Design review of an antibody Fv against a Chloroflexota STAS/SEC14 domain-containing protein

An arginine on a helix of the target, a STAS/SEC14 domain-containing protein from Chloroflexota, sits among the first two heavy-chain loops of the starting antibody, paired with an aspartate and flanked by tyrosines. All structures and outcomes here are computed rather than measured, each effect coming from a comparison of predicted interfaces.

Target sequence: MEWTVSFLSNQQIVVIQTHGVADQTSILEMVKIIPKTMAQYKSRRLLIDHSAISSVSGSIVDIYNRPQELREIGVPSSVKIAEVVLHAHKEHFAFLETVCRNRGFDFLIFDDRESAIQWLTNEPLM

Starting design: VH: QVQLQQSDAELVKPGASVKISCKASGYTFSTSYIHWAKQKPEQGLEWIGYIDIYKNKTKYNEKFKGKATLTADKSSSTAYMQLNSLTSEDSAVYFCKRSSFDHWGQGTTLTVSS VL: DIQMTQSPASLSVSVGETVTITCRASENIYNDLAWYQQKQGKSPQLLVYAADFLADGVPSRFSGSGSGTQYSLKINSLQSEDFGSYYCQHDLDGTLTFGGGTRLEIK

Numbering is sequential along each chain. Binder residues are marked heavy or light, and all others belong to the target. The arginine is R101, and its partner is heavy D52. The light chain covers a second patch around R71, P76 and S77 and reaches across to A39, K42 and R44.

The first mutant combines heavy Y to Q at position 54 with heavy F to Y at position 101. The tyrosine, in CDR-H2, lies against R101 and L108, while the phenylalanine, in CDR-H3, only grazes R44 and M126. After these replacements, the binder is predicted to hold the target far more loosely than the starting design does. It has no reliable placement, so no new contacts can be read. Losing the ring beside R101 is a plausible cause, but the two replacements cannot be separated.

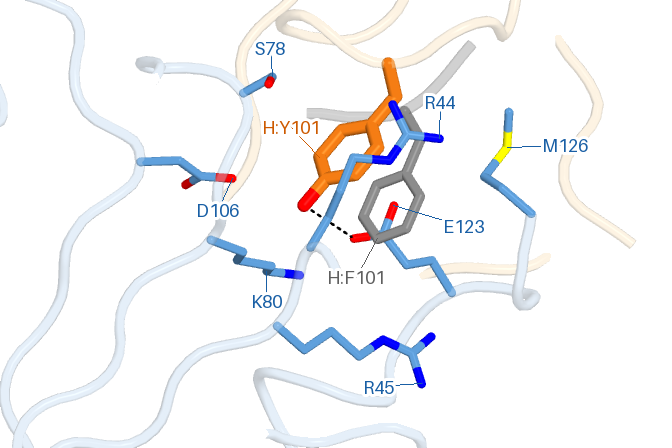
Heavy F to Y at position 101 near target R44, E123 and M126, with the old side chain gray, the new one orange and target residues blue. The close-ups each come from a single predicted structure, whose polar contacts are dashed; the text goes by what most predictions agree on, which may be fewer bonds.

The second mutant has light G to V at position 94, in CDR-L3, where the glycine brushes R103 and G104. The predicted effect on binding, judged against the starting design, is a reduction. The binder shifts and the valine meets T98, while heavy Y33 loses its contacts with G104 and the F105 backbone and heavy K55 leaves R101. A branched side chain here probably does not fit the original orientation.

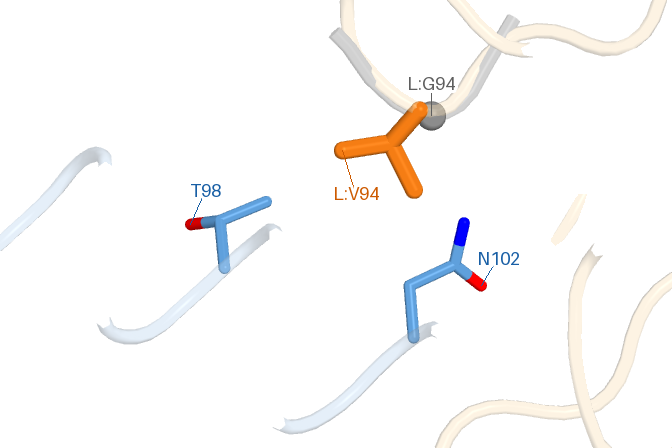
Light G to V at position 94 with target T98 and N102, the old binder laid onto the new pose.

Next comes light D to N at position 32, in CDR-L1. The aspartate forms a salt bridge with R71, rests on P76 and hydrogen bonds to the backbone and side chain of S77. The computed effect on binding is strongly negative. Asparagine only skims this patch, and other contacts go too, including the salt bridge from light D93 to R71. Since the side chains are nearly the same size, the charge and hydrogen bond acceptors of the carboxylate appear to be what matters.

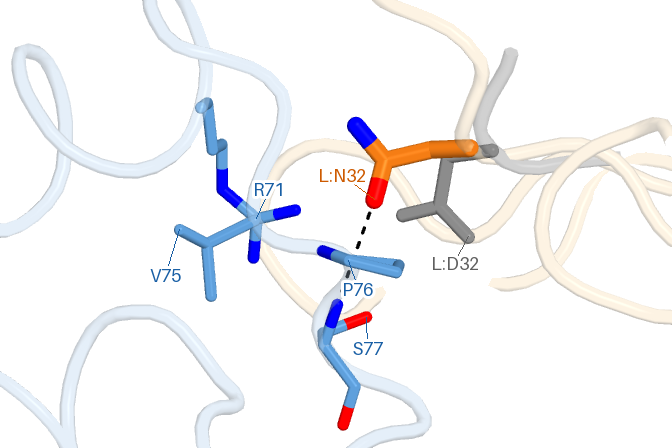
Light D to N at position 32 with target R71, V75, P76 and S77.

The fourth mutant has heavy T to G at position 31, in CDR-H1. The threonine touches L108, hydrogen bonds to W119 and uses its backbone to bond with R101. This replacement is predicted to disfavor binding severely, and the complex no longer settles into a dependable arrangement. Glycine removes the side chain and frees the backbone, either of which could unsettle the loop beside R101.

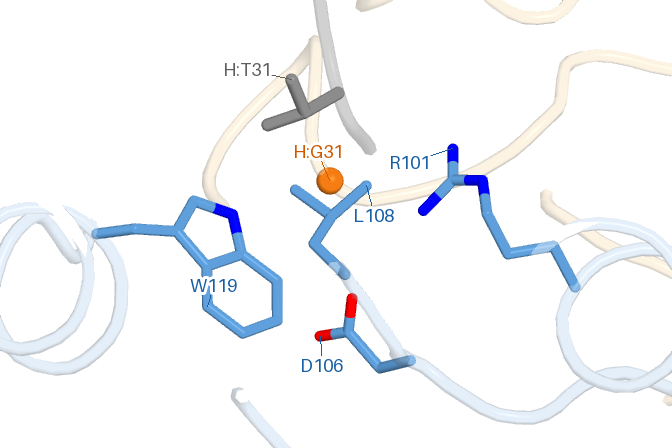
Heavy T to G at position 31 with target R101, L108 and W119.

The fifth mutant changes neighbors in CDR-H2, heavy Y to H at position 54 and heavy K to L at position 55. The tyrosine contacts R101 and L108, and the lysine pairs with E97, hydrogen bonds to T98 and lies along R101. After these replacements, the modelled binder holds the target more tightly than the starting design does, and this becomes the best design so far. Histidine keeps the ring contacts and adds a hydrogen bond to E97, while leucine sits against T98 and R101. Leucine may cover this helix without the cost of putting a positive charge beside the arginine, though this mutant alone cannot assign the credit.

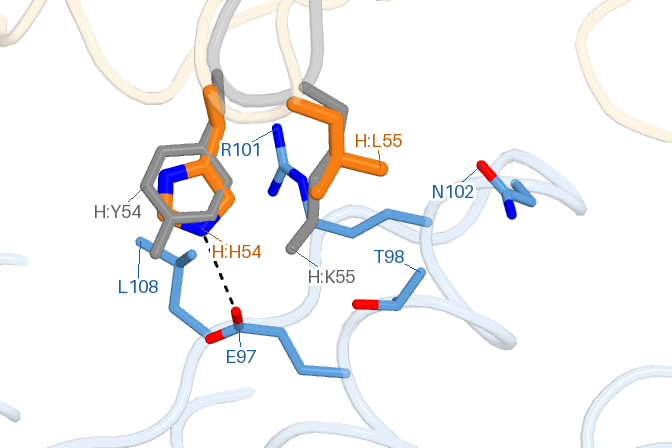
Heavy Y to H at position 54 and K to L at position 55 with target E97, T98, R101 and L108.

On that background, the sixth mutant has light D to E at position 93, in CDR-L3, where the aspartate bridges R71 and R103. The predicted effect, judged against the best design so far, is neutral, and the aspartate stays. Glutamate pairs with R103 alone, which suggests that the link from this position to R71 is dispensable.

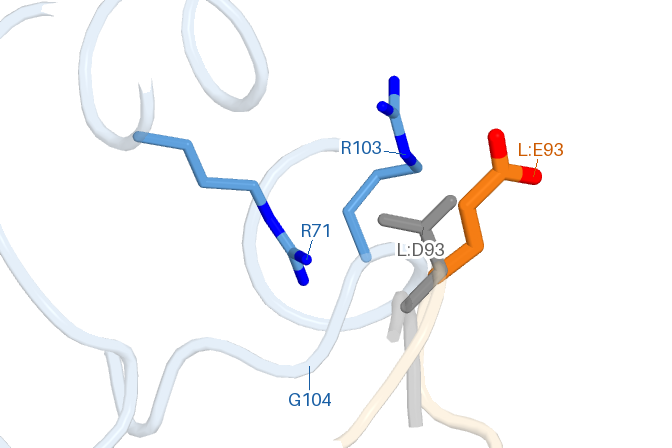
Light D to E at position 93 with target R71, R103 and G104.

The seventh mutant joins heavy Y to F at position 27 with light D to L at position 32. The CDR-H1 tyrosine is only just within reach of N122 and E123, whereas the aspartate engages R71, P76 and S77. The expected effect on binding is strongly negative. Phenylalanine settles against E123 and leucine against R71 and P76, but the salt bridge and the bonds to S77 are gone. Given the earlier asparagine result, losing the carboxylate is the likelier cause.

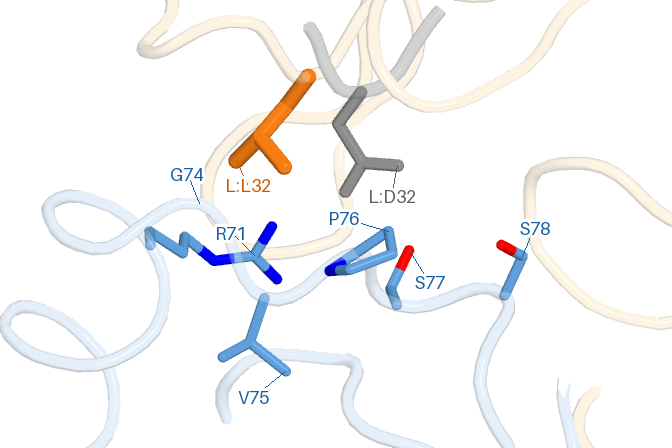
Light D to L at position 32 with target R71, P76 and S77.

The eighth mutant has heavy Y to N at position 27 and light A to Y at position 50. The heavy tyrosine again lies at the edge by N122 and E123, and the CDR-L2 alanine rests on P76. Together the replacements are predicted to disfavor binding. Light Y50 keeps the P76 contact and bonds to the G74 backbone, heavy N27 hardly reaches N122, and heavy T28 trades its hydrogen bond to N122 for simple contact. These mixed changes do not clearly explain the loss.

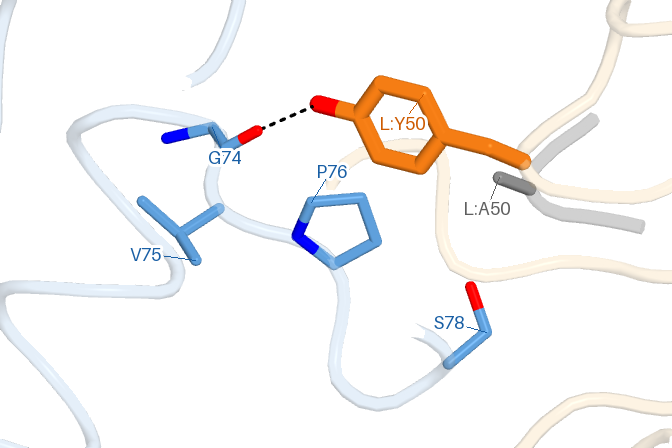
Light A to Y at position 50 with target G74, V75 and P76.

The ninth mutant has light D to S at position 91, in CDR-L3, where the aspartate now makes only glancing contact with R71, S77 and G104. With serine, the binder is predicted to grip more tightly than the best design so far, and the replacement is carried forward. Serine itself scarcely meets S77, but in CDR-H3 heavy S100 gains a hydrogen bond to D106 and heavy F101 moves from S78 to R44 and R45. Removing a charge that lacks a good partner may let the neighboring loop seat better.

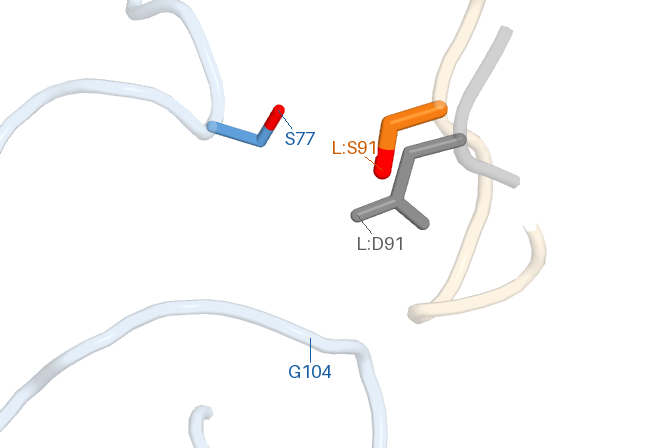
Light D to S at position 91 with target S77 and G104.

The tenth mutant pairs heavy H to E at position 54 with light G to Y at position 94. The histidine bonds to E97 and lies against R101 and L108, while the glycine sits loosely by R103 and G104. The computed effect on binding is strongly negative, with no trustworthy structure to inspect. Glutamate would remove the ring and bring a like charge toward E97, and tyrosine adds bulk where valine was already unfavorable. Either could be responsible.

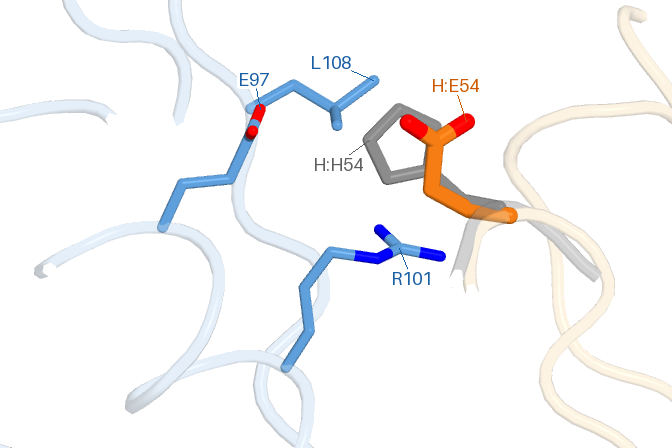
Heavy H to E at position 54 with target E97, R101 and L108.

The eleventh mutant has heavy F to W at position 101 and light A to K at position 50. The phenylalanine contacts R44, R45, K80 and E123, and the alanine contacts P76. These replacements are predicted to disfavor binding heavily, and the binder's position becomes uncertain. Both add bulk, and lysine brings positive charge toward a basic surface, so crowding and repulsion are both possible.

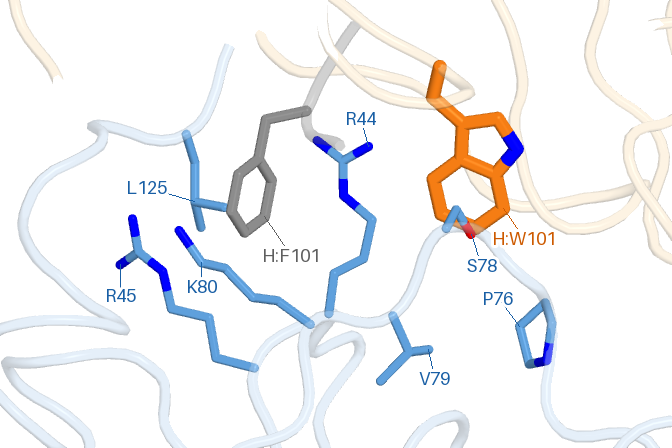
Heavy F to W at position 101 with target R44, R45, S78 and K80, the mutant laid onto the earlier design's pose.

The twelfth mutant has light Y to Q at position 30 and light F to W at position 53. The CDR-L1 tyrosine lies across R71 and E72, and the CDR-L2 phenylalanine across A39 and K42. After both replacements, the binder is expected to hold on more loosely than the best design so far. Tryptophan spreads over M38, A39, S43, P76 and V79, but glutamine nearly loses touch with R71 and E72, and heavy F101 leaves E123. The cost may lie in the missing ring at light position 30 or in accommodating the tryptophan.

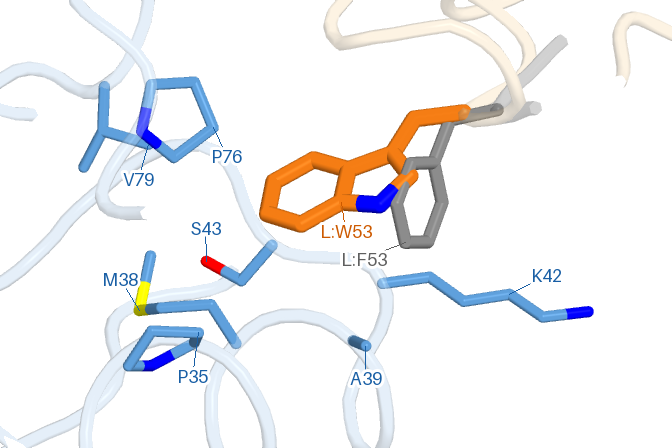
Light F to W at position 53 with target M38, A39, K42, S43, P76 and V79.

The thirteenth mutant combines heavy Y to F at position 33 with light F to M at position 53. The CDR-H1 tyrosine touches R101, G104 and F105 and bonds to the backbones of R101 and F105, while the light phenylalanine touches A39 and K42. The predicted effect, judged against the best design so far, is an improvement, and both replacements are kept. Heavy F33 retains only the R101 contact, light M53 retains A39 and K42, and light D93 regains its salt bridge to R71. The hydroxyl's bonds may not repay the cost of burying it, or flexible methionine may fit the helix better, but the contacts do not settle the question.

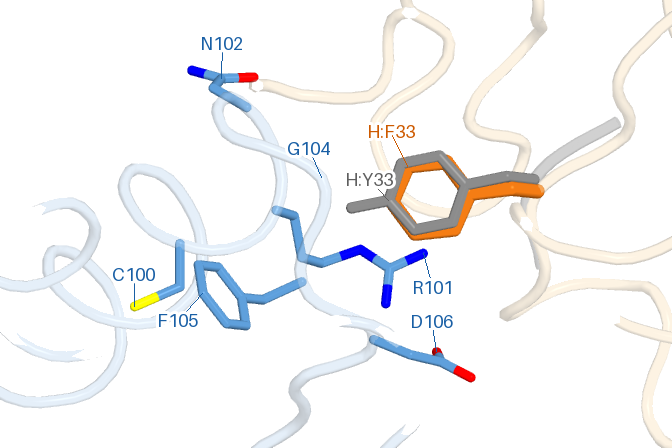
Heavy Y to F at position 33 with target R101, G104 and F105.

The fourteenth mutant has light Y to F at position 30, where the tyrosine covers R71 and E72. The modelled effect on binding is neutral, and tyrosine stays. Phenylalanine covers the same residues, although light D93 lets go of R71. The ring seems to do the work without the hydroxyl.

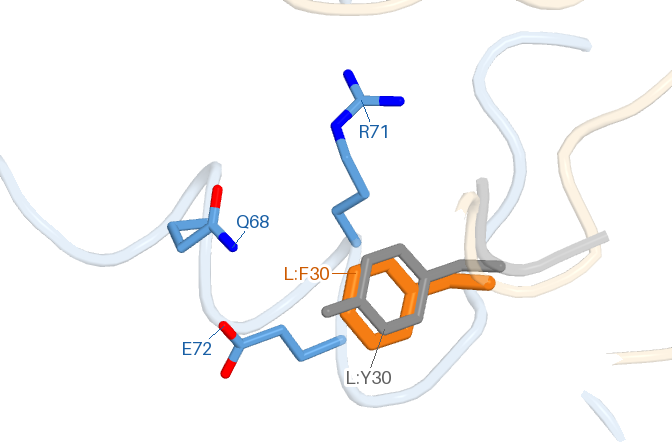
Light Y to F at position 30 with target Q68, R71 and E72.

The fifteenth mutant has heavy H to Y at position 54, restoring the starting residue where histidine contacts E97, R101 and L108. This replacement is predicted to have a neutral influence on binding, and histidine stays. Tyrosine reaches the same residues and also bonds to E97. Either ring therefore seems to serve, which points to heavy L55 as the source of the fifth mutant's gain, although the background has since changed.

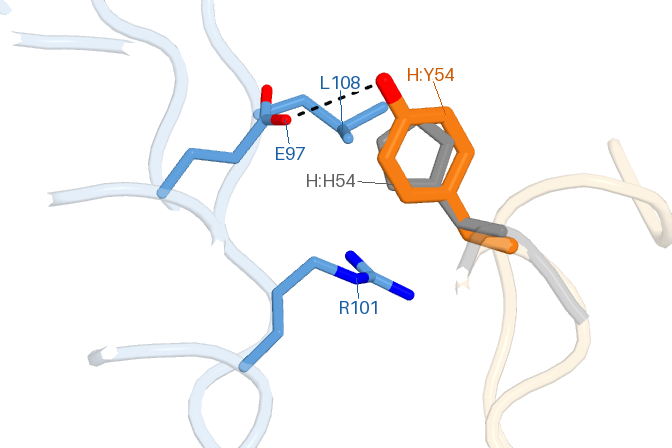
Heavy H to Y at position 54 with target E97, R101 and L108.

The best design overall is the thirteenth mutant, which differs from the start by heavy F33, H54 and L55 and light M53 and S91. It is predicted to bind far better than the starting design, and its interface is modelled with confidence.

Final design: VH: QVQLQQSDAELVKPGASVKISCKASGYTFSTSFIHWAKQKPEQGLEWIGYIDIHLNKTKYNEKFKGKATLTADKSSSTAYMQLNSLTSEDSAVYFCKRSSFDHWGQGTTLTVSS VL: DIQMTQSPASLSVSVGETVTITCRASENIYNDLAWYQQKQGKSPQLLVYAADMLADGVPSRFSGSGSGTQYSLKINSLQSEDFGSYYCQHSLDGTLTFGGGTRLEIK

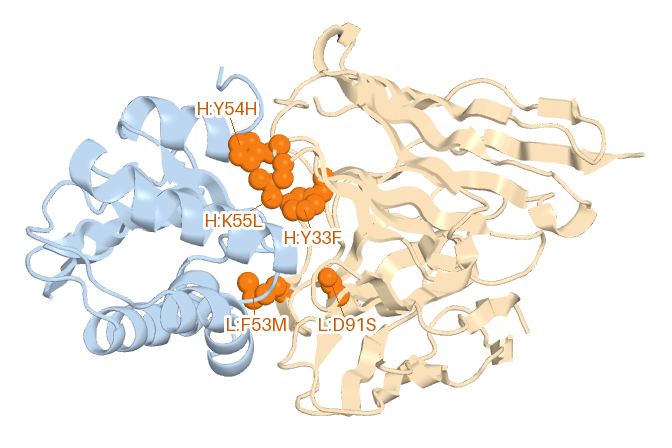
The whole final complex, with the target pale blue, the binder pale orange and the side chains that differ from the start as orange spheres.

The predictions favor a heavy chain that surrounds R101, with aspartate at heavy position 52, rings at heavy positions 33 and 54, leucine at heavy position 55 and threonine at heavy position 31 reaching L108 and W119. At the second patch they favor aspartate at light position 32, whose bonds to S77 persist in the final design even though its salt bridge to R71 does not. Either acid at light position 93 suits R103, and either tyrosine or phenylalanine at light position 30 suits R71 and E72. Serine is preferred to aspartate at light position 91, and methionine at light position 53 is compatible with A39 and K42.

The clearest things to avoid, by these predictions, are losing the carboxylate of light D32, reducing heavy T31 to glycine and adding bulk at light G94. Large residues at light position 50, and glutamine or glutamate at heavy position 54, are also suspect, though they appear only in paired replacements.